Mutating an antibody Fv against an HPr domain-containing protein

The target, an HPr domain-containing protein from Eubacteriales (possibly one domain of it): MQSFKFIVKDPVGFHARPVSKLVQEALAFQSNITLKFFDTSVNLKSIFSVLALAVPTNSQIEIIVDGIDEASAIDHLKKILESL

The starting Fv: VH: QVQLVESGGGLVQPGGSLRLSCAASGFTLSASVISWVRQAPGKGLEWVSAILPGDDFPYYADSVKGRFTISRDNSKNTLYLQMNSLRAEDTAVYYCARETPSRKRNEYEMVWGQGTLVTVSS VL: QSALTQPASVSGSPGQSITISCTGTSSDILRLGDVSWYQQHPGKAPKLMIYGESSRQSGVSNRFSGSKSGNTASLTISGLQAGDEADYYCSSEDVYQNRVVFGTGTKVEIK

The two are predicted to dock like this:
């Protein structure tokens, strides 16, 4: 199990376009991937659950990855989030 | 306090059109994931469509794609389902449903309206 | 494309336990998607009982428990009461098609 924290930079926050890309990239990995915002955790592979969080700009999230490919998933998801 | 109220159901002939409304109160519709779910008389639940916050990014079930359009009017805090080319199998009670983001531990809310009946019959 | 299959009905006596199964008809729908369970009494909108496979919604009795193994999810109702007579639906997301799928539904009868 590995995790990292990230601050959402997009002025609109975590909206449908960047989240759709993030979710699609997460689907490539076998690991369980959780997005945590405050006390709420959701499956990062579920676009509906992620968008329901309504994460605003300048908010901190945590990505938690647990599985056989967790190291490569962490590295890839960091790059995707930084490019959004 | 959070409430969803569907309206606009009725009797329509095959090939006809109907627009359903889902009025929201107690929350901001544009910041929510909202779905339409239907239930034919005596049958199970069927997901129809969802609209996502931000970009008005819609998803549809295969059974309705190309015939139904989900939209929202933020000034009226109201969700719509435009139903065209209606068929007998579209006969159902239509619910709107909303996931409520929760910042409390182990809490996840799903709010449903009471439904509106659409009957497609000659 | 994927469907979730449930038994048409399950029955039990007051005070007993019953289990409702929910099985994906293809591949990995329940392996990848989170499972929810809904209760629906006649003429009423559905009520969320269980989310995230095993988490009880606020206000739901601990007599209701959920689990998932492979491509099958289960809802167990212990200490059956008359108020538990209802239709029950499992639900999951098809994460590849970005669609919500409901199970075929199960009628619970108290005998």
């Amino acid at each position: 199990m590995q995790s990292f924290k990230f601050i959402v930079k997009d002025p609109v926050g975590f909206h449908a376009r960047p989240v759709s890309k993030l979710v699609q990239e997460a689907l490539a990995f076998q690991s369980n991937i959780t997005l945590k915002f405050f006390d709420t955790s959701v499956n990062l592979k579920s676009i509906f659950s992620v968008l329901a969080l309504a994460v605003p700009t300048n908010s901190q999230i945590e990505i938690i990855v647990d599985g056989i490919d967790e190291a490569s998933a962490i590295d890839h998801l960091k790059k995707i989030l930084e490019s959004l | 306090q959070v409430q969803l109220v569907e309206s606009g159901g009725g009797l329509v002939q095959p090939g006809g059109s109907l627009r359903l409304s889902c009025a929201a109160s107690g929350f901001t519709l544009s910041a929510s994931v909202i779905s339409w779910v239907r239930q034919a008389p005596g049958k199970g639940l069927e997901w129809v469509s969802a609209i996502l916050p931000g970009d008005d990014f819609p998803y549809y079930a295969d059974s309705v794609k190309g015939r139904f359009t989900i939209s929202r009017d933020n000034s009226k805090n109201t969700l719509y389902l435009q139903m065209n080319s209606l068929r007998a199998e579209d006969t159902a009670v239509y619910y709107c449903a909303r996931e409520t983001p929760s910042r409390k531990r182990n809490e996840y809310e799903m709010v449903w309206g009471q439904g509106t009946l659409v009957t497609v019959s000659s | 494309q994927s469907a979730l299959t449930q038994p048409a009905s399950v029955s039990g006596s007051p005070g007993q336990s019953i289990t409702i199964s929910c099985t994906g008809t293809s591949s990995d729908i329940l392996r990848l998607g989170d499972v929810s369970w809904y209760q629906q009494h006649p003429g009423k909108a559905p009520k969320l009982m269980i989310y995230g496979e095993s988490s009880r919604q606020s206000g739901v009795s601990n007599r209701f428990s959920g689990s998932k193994s492979g491509n099958t999810a289960s809802l167990t109702i212990s200490g059956l009461q008359a108020g538990d007579e209802a239709d029950y639906y499992c639900s999951s997301e098809d994460v590849y098609q970005n669609r919500v799928v409901f199970g075929t539904g199960t009628k619970v009868e108290i005998k």

Numbering runs sequentially along each chain. Antibody residues carry the prefix VH or VL, and unprefixed residues belong to the target. All structures here are computed, and every change in binding is a model's judgment of the interface rather than a measurement.

The site centers on a helix presenting I47, F48, L51, A52 and L53. Around it lie the V12–H15 loop, a helix running from A16 to L27, and a largely polar stretch from D39 to S46. At the start, CDR-H2 covers L51 and reaches H15, CDR-H3 lies against A52 and L53, and both chains surround F48. Each design is compared with its parent, the best design so far.

1. VL V95T adds a hydroxyl to a CDR-L3 residue that rests against L27. The predicted outcome is no real change in binding. Threonine keeps the L27 contact, probably because it has nearly the shape of valine. The starting Fv remains the parent.

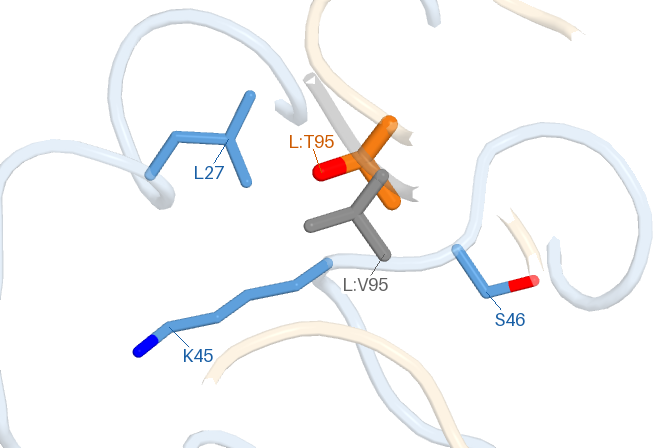
VL V95T beside L27, K45 and S46, with the old side chain in gray, the new one in orange and target residues in blue. These views use one predicted model apiece and draw its polar contacts as dashes; the text goes by what most predictions agree on, which may be fewer bonds.

2. VH E99Y + VL E93W + VL V100W introduces three aromatic side chains. In the parent, VH E99 touches A52, VL V100 touches F48, and VL E93 lies against F48 while hydrogen-bonding to S46. The design is predicted to bind more loosely and is dropped. The model cannot place it reliably on the target. Crowding near F48 and loss of the S46 bond are both plausible causes.

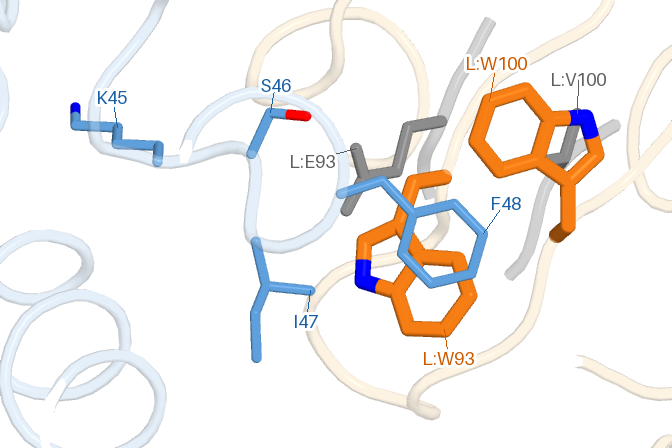
VL E93W and VL V100W with K45, S46, I47 and F48.

3. VH P53Q + VH D55I alters CDR-H2, where the proline contacts L51 and the aspartate touches A16 and hydrogen-bonds to H15 and the R17 backbone. Adding these mutations should weaken binding, by the model's estimate, so neither is kept. Glutamine retains L51 and bonds to its backbone, but isoleucine only grazes A16. A branched hydrocarbon may suit this polar spot poorly, although either mutation could be responsible.

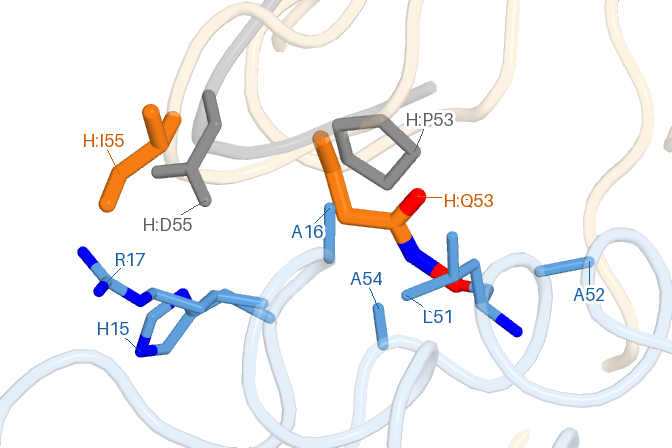
VH P53Q and VH D55I among H15, A16, R17, L51, A52 and A54.

4. VH D55G + VL R99Q removes that same aspartate and replaces an arginine that brushes F48. Against the parent, this is probably an equally good binder in the model, and the parent stands. Glycine makes no lasting contact, and glutamine brushes F48 as before. The aspartate's hydrogen bonds thus seem dispensable, so their loss alone is unlikely to explain design 3.

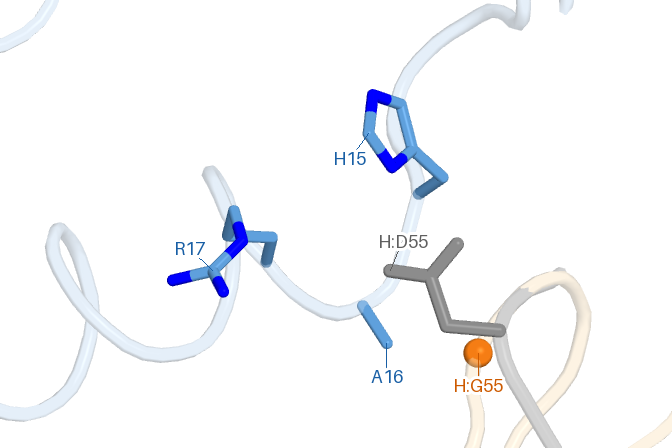
VH D55G near H15, A16 and R17.

5. VH P53H exchanges the proline against L51 for an aromatic ring. This form is predicted to grip the target just as tightly and is not adopted. Histidine also lies against L51, which suggests that the contact does not depend on proline's particular shape.

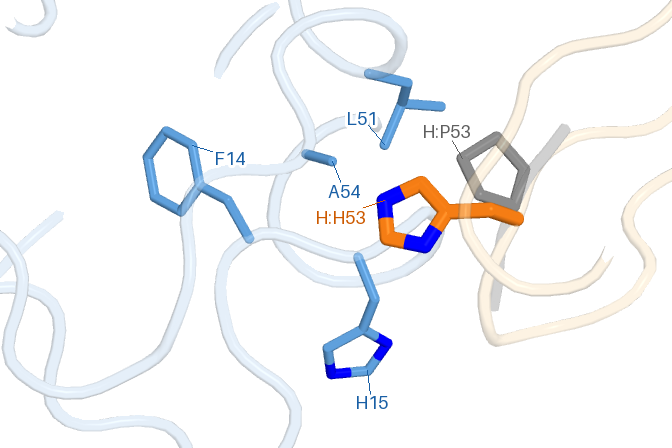
VH P53H with F14, H15, L51 and A54.

6. VH K104L + VH Y108I + VL Y96L makes three positions aliphatic. VH K104 skims D39 and T40, VH Y108 skims S49, and VL Y96 rests on L27. With these mutations, binding is expected to weaken, and they are discarded. None of the new side chains holds a contact, and the hydrogen bond with T40 passes from VH S102 to VH N106. Losing the tyrosine on L27 is a reasonable suspect, but it is not tested alone.

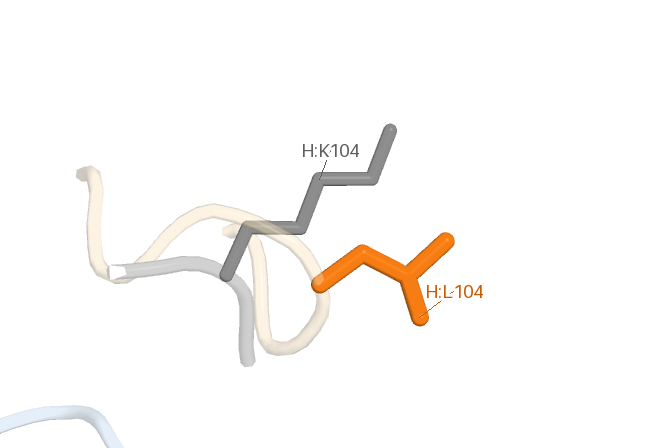
VH K104L, with no target residue close enough to be drawn.

7. VH S102G + VH R103M changes a CDR-H3 serine whose backbone bonds to T40 and an arginine that touches F37. The computed outcome is essentially unchanged binding, so the parent stays. Neither replacement engages the target, implying that these peripheral contacts contribute little.

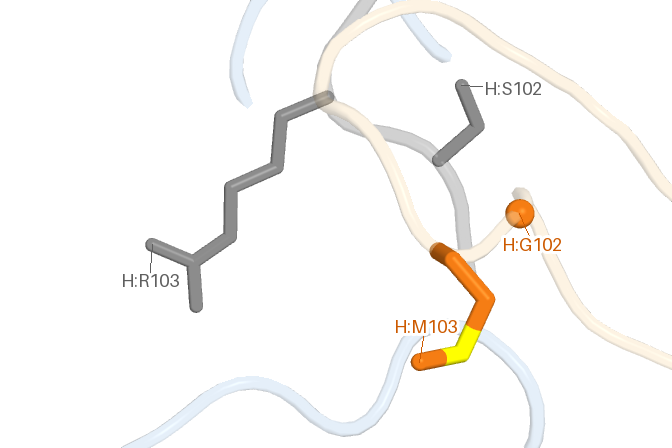
VH S102G and VH R103M, with the old binder laid onto the new pose and no target residue near enough to draw.

8. VH G54F + VH E99L gives a ring to a CDR-H2 glycine with no regular contact and replaces the glutamate against A52. The design is predicted to bind more tightly and becomes the parent. Phenylalanine settles against V12, H15 and A54. Leucine has no persistent contact, and VH P101 lets go of A52 and L53. The ring plausibly buries a previously unused surface, but removing a charge beside the nonpolar A52 could also help.

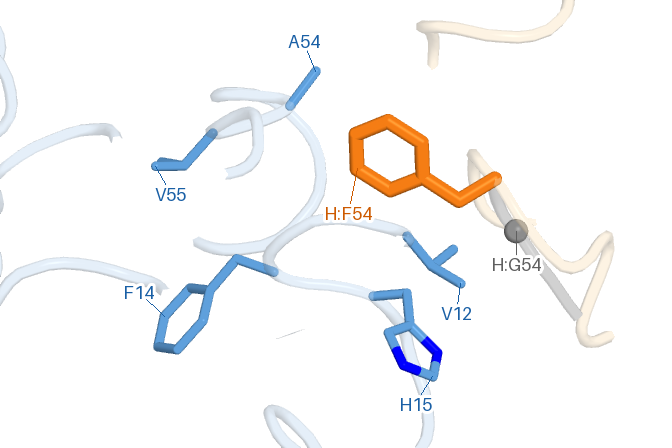
VH G54F with V12, F14, H15, A54 and V55.

9. VH K104T shortens a lysine that has no lasting contact in the new parent. The mutation should make no difference to modelled binding and is not carried forward. Threonine also stays clear of the target, so the positive charge seems unnecessary despite the acidic D39 nearby.

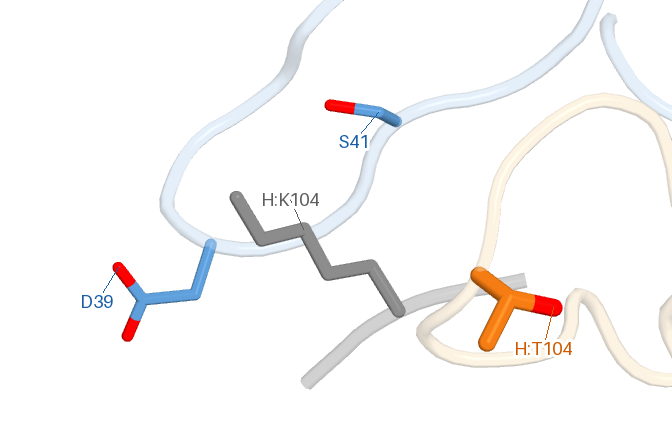
VH K104T near D39 and S41.

10. VH F57M + VH Y108N removes two rings that graze A16 and T40, respectively. The model rates this an equally good binder, leaving the parent in place. Neither replacement keeps a contact, so the rings apparently add little here. Together with design 9, this points tentatively to VL Y96L as the cost in design 6, though the substitutions and parents differ.

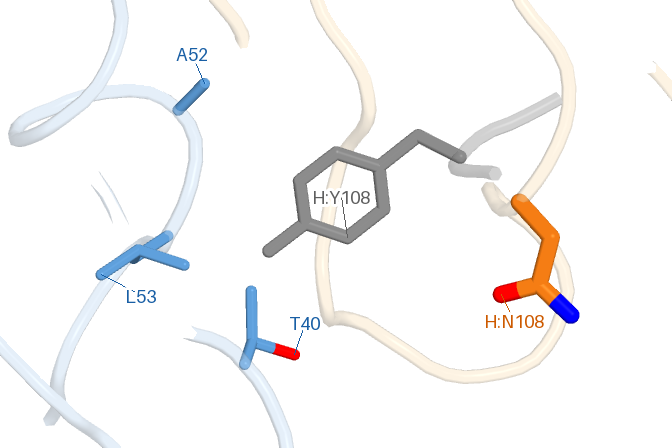
VH Y108N with T40, A52 and L53.

11. VH P53L + VH D55S + VL E93I replaces the proline on L51, the aspartate at H15 and A16, and the glutamate that bonds to S46 beside F48. This form is predicted to grip the target far less tightly and is dropped. No dependable arrangement of the complex emerges. Both VH positions have tolerated other substitutions, whereas VL E93 is also replaced in design 2, which likewise could not be placed. Its hydrogen bonding may therefore help orient the Fv, although no design isolates it.

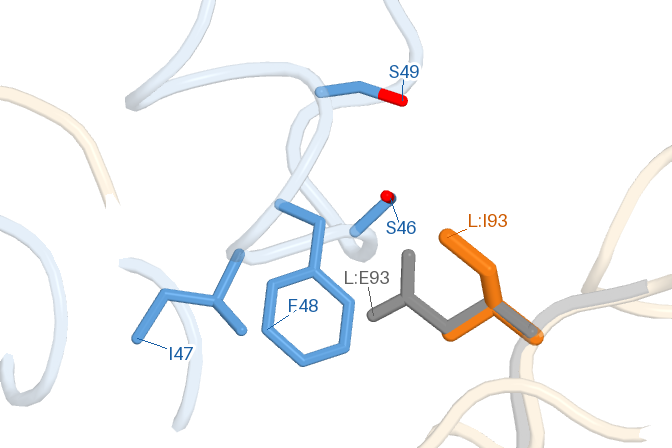
VL E93I with S46, I47, F48 and S49, the variant laid onto the earlier design's pose.

12. VH S102N + VL L32N + VL N98G changes a serine now out of contact, a CDR-L1 leucine whose backbone bonds to N43, and an asparagine against I47. With these introduced, predicted binding stays about the same, and the parent is retained. VL N32 keeps the backbone bond and adds one to K45, while VH N102 grazes T40. VL G98 gives up I47, and VH P101 regains A52 and L53. The gains and losses may cancel, or each may be minor.

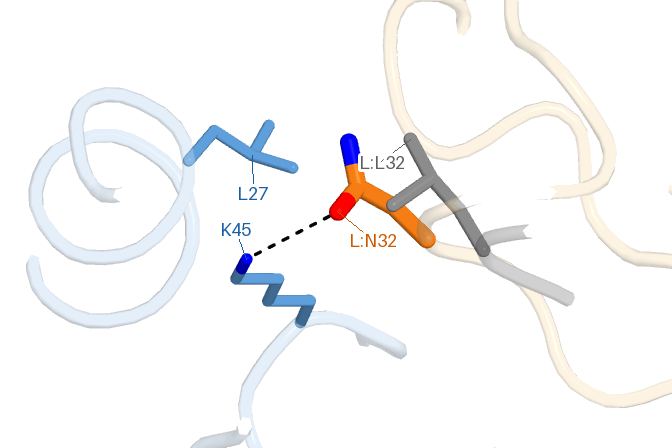
VL L32N with L27 and K45.

13. VH R105H replaces a CDR-H3 arginine that does not engage the target. The predicted outcome is no real change, and the mutation is set aside. Histidine is equally uninvolved, as would be expected of a position outside the interface.

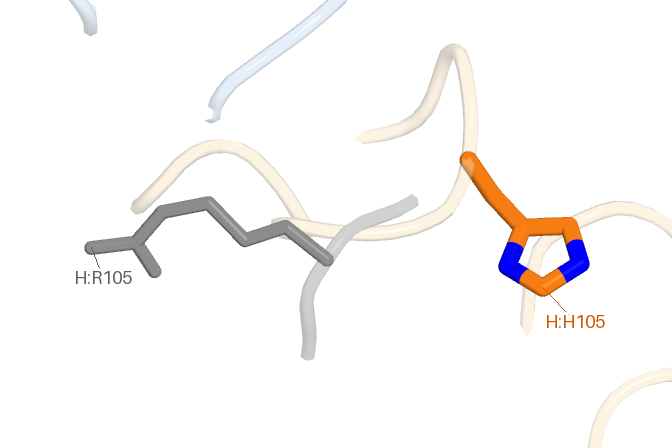
VH R105H, with the old binder laid onto the new pose and no target residue within drawing range.

14. VH P101I replaces the CDR-H3 proline, which has no stable contact in this parent. The design is computed to bind more tightly and becomes the parent. Isoleucine lies against A52 and L53, and its backbone hydrogen-bonds to that of A52. VH L99 now reaches A52, and VH Y108 bonds to S49. Proline touched A52 and L53 in design 12 without a net gain, so the benefit may come from a fuller nonpolar side chain and a freer backbone that now has an amide hydrogen.

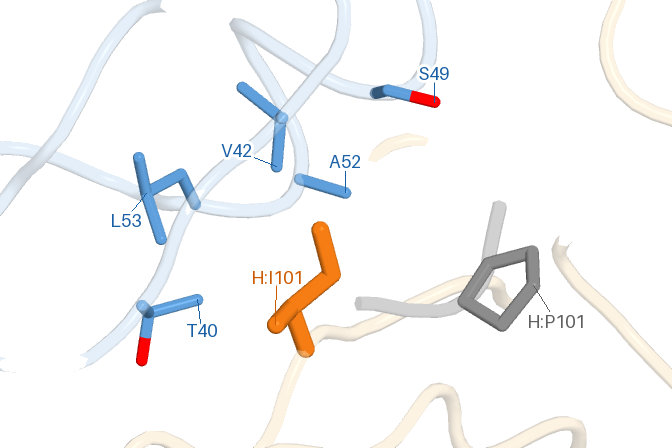
VH P101I with T40, V42, S49, A52 and L53, the old binder laid onto the new pose.

15. VH Y59W enlarges a ring that rests on F48. The mutation is expected to leave binding unchanged and is not kept. Tryptophan covers I47 as well as F48, but VH A50 loses F48 and VH L52 loses I47. The larger ring seems to redistribute contact with this patch more than add to it.

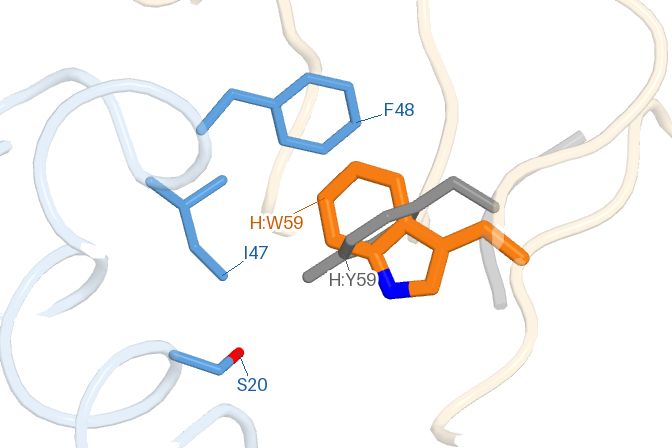
VH Y59W with S20, I47 and F48.

16. VH L52V + VH N106S + VL N98E alters a leucine touching A16, I47, F48 and L51, an asparagine skimming D39 and T40, and the asparagine against I47. The model makes this much the stronger binder, and it becomes the parent. Glutamate keeps I47 and hydrogen-bonds to S20 and Q24, while serine remains marginal. Valine retains F48 and L51. Nearby, VH P53 gains A54 and VH F54 gains G13 and F14, though VH D55 loses A16 and R17. The longer glutamate may anchor CDR-L3 while the smaller valine lets CDR-H2 reseat, but their contributions cannot be separated.

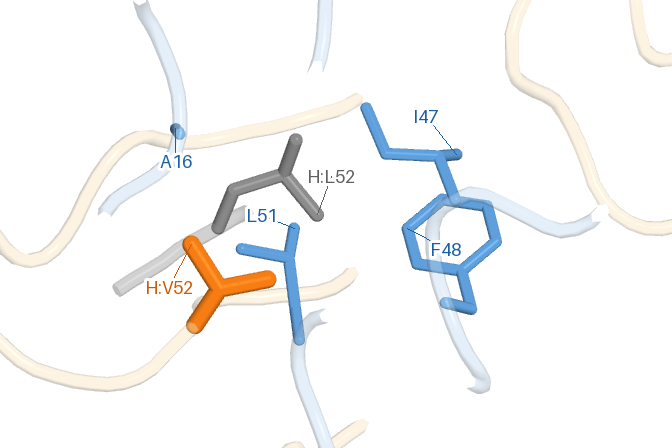
VH L52V with A16, I47, F48 and L51.

17. VH L99S + VL R99K changes the leucine against A52 and the arginine brushing F48. This form is predicted to hold the target equally well, and the parent stands. Serine only skims A52, lysine brushes F48, and the bond from VH Y108 to S49 disappears. Leucine itself seems inessential, so any benefit at this position in design 8 more likely came from removing glutamate.

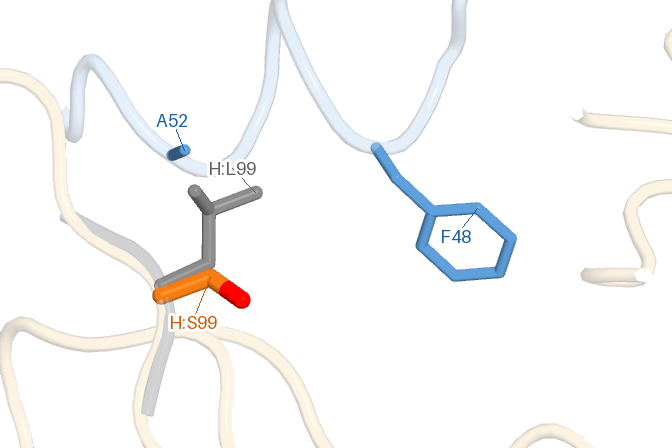
VH L99S with F48 and A52.

18. VH R103L + VL V100F replaces an arginine now bonded to the L53 backbone and the valine against F48. With both introduced, binding is expected to stay about the same, and neither is adopted. Leucine lies against F37, F38 and T40, apparently an even trade for the hydrogen bond. Phenylalanine keeps the F48 contact, so a ring can fit here, and bulk at this position alone may not explain design 2.

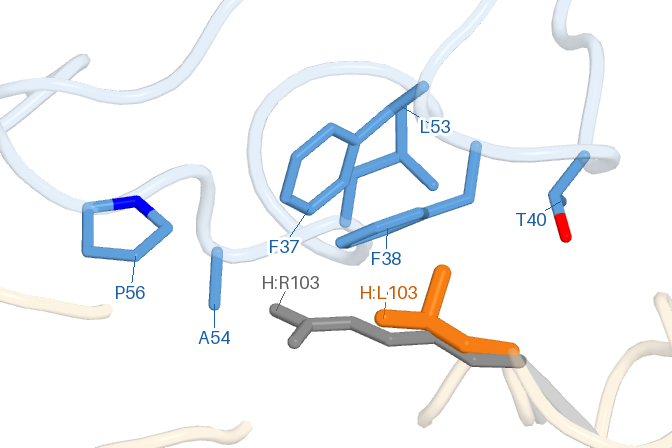
VH R103L with F37, F38, T40, L53, A54 and P56.

The best overall is design 16, which carries VH L52V + VH G54F + VH E99L + VH P101I + VH N106S + VL N98E. It has a confidently modelled interface and is predicted to bind far better than the starting Fv.

Its sequence: VH: QVQLVESGGGLVQPGGSLRLSCAASGFTLSASVISWVRQAPGKGLEWVSAIVPFDDFPYYADSVKGRFTISRDNSKNTLYLQMNSLRAEDTAVYYCARLTISRKRSEYEMVWGQGTLVTVSS VL: QSALTQPASVSGSPGQSITISCTGTSSDILRLGDVSWYQQHPGKAPKLMIYGESSRQSGVSNRFSGSKSGNTASLTISGLQAGDEADYYCSSEDVYQERVVFGTGTKVEIK

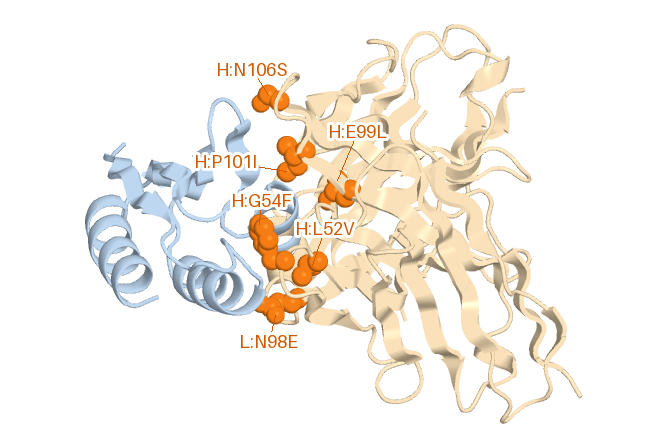
The final complex, with the target in pale blue, the binder in pale orange and the side chains that differ from the start as orange spheres.

For this target, the predictions favor nonpolar cover over the I47–L53 helix, with hydrogen bonds along its margins. VH V33, VH V52, VH Y59 and VL V100 supply the cover at F48, L51 and A52. An aliphatic side chain in place of proline at VH 101, against A52 and L53, is the only gain traced to a single mutation. The favored designs also have an aromatic ring at VH 54 against the V12–H15 loop and A54, a compact side chain at VH 52, an uncharged one at VH 99, and glutamate at VL 98 to reach S20 and Q24. Each of these is supported only in combination.

The predictions argue for keeping VL E93 at S46 and the I47 backbone and, more tentatively, VL Y96 on L27. They disfavor replacing VL E93 with a hydrophobic residue, introducing several large rings around F48 and A52 together, and pairing VH P53Q with VH D55I. The substitutions tried along VH 102–105 bring no predicted gain, even where they add contacts.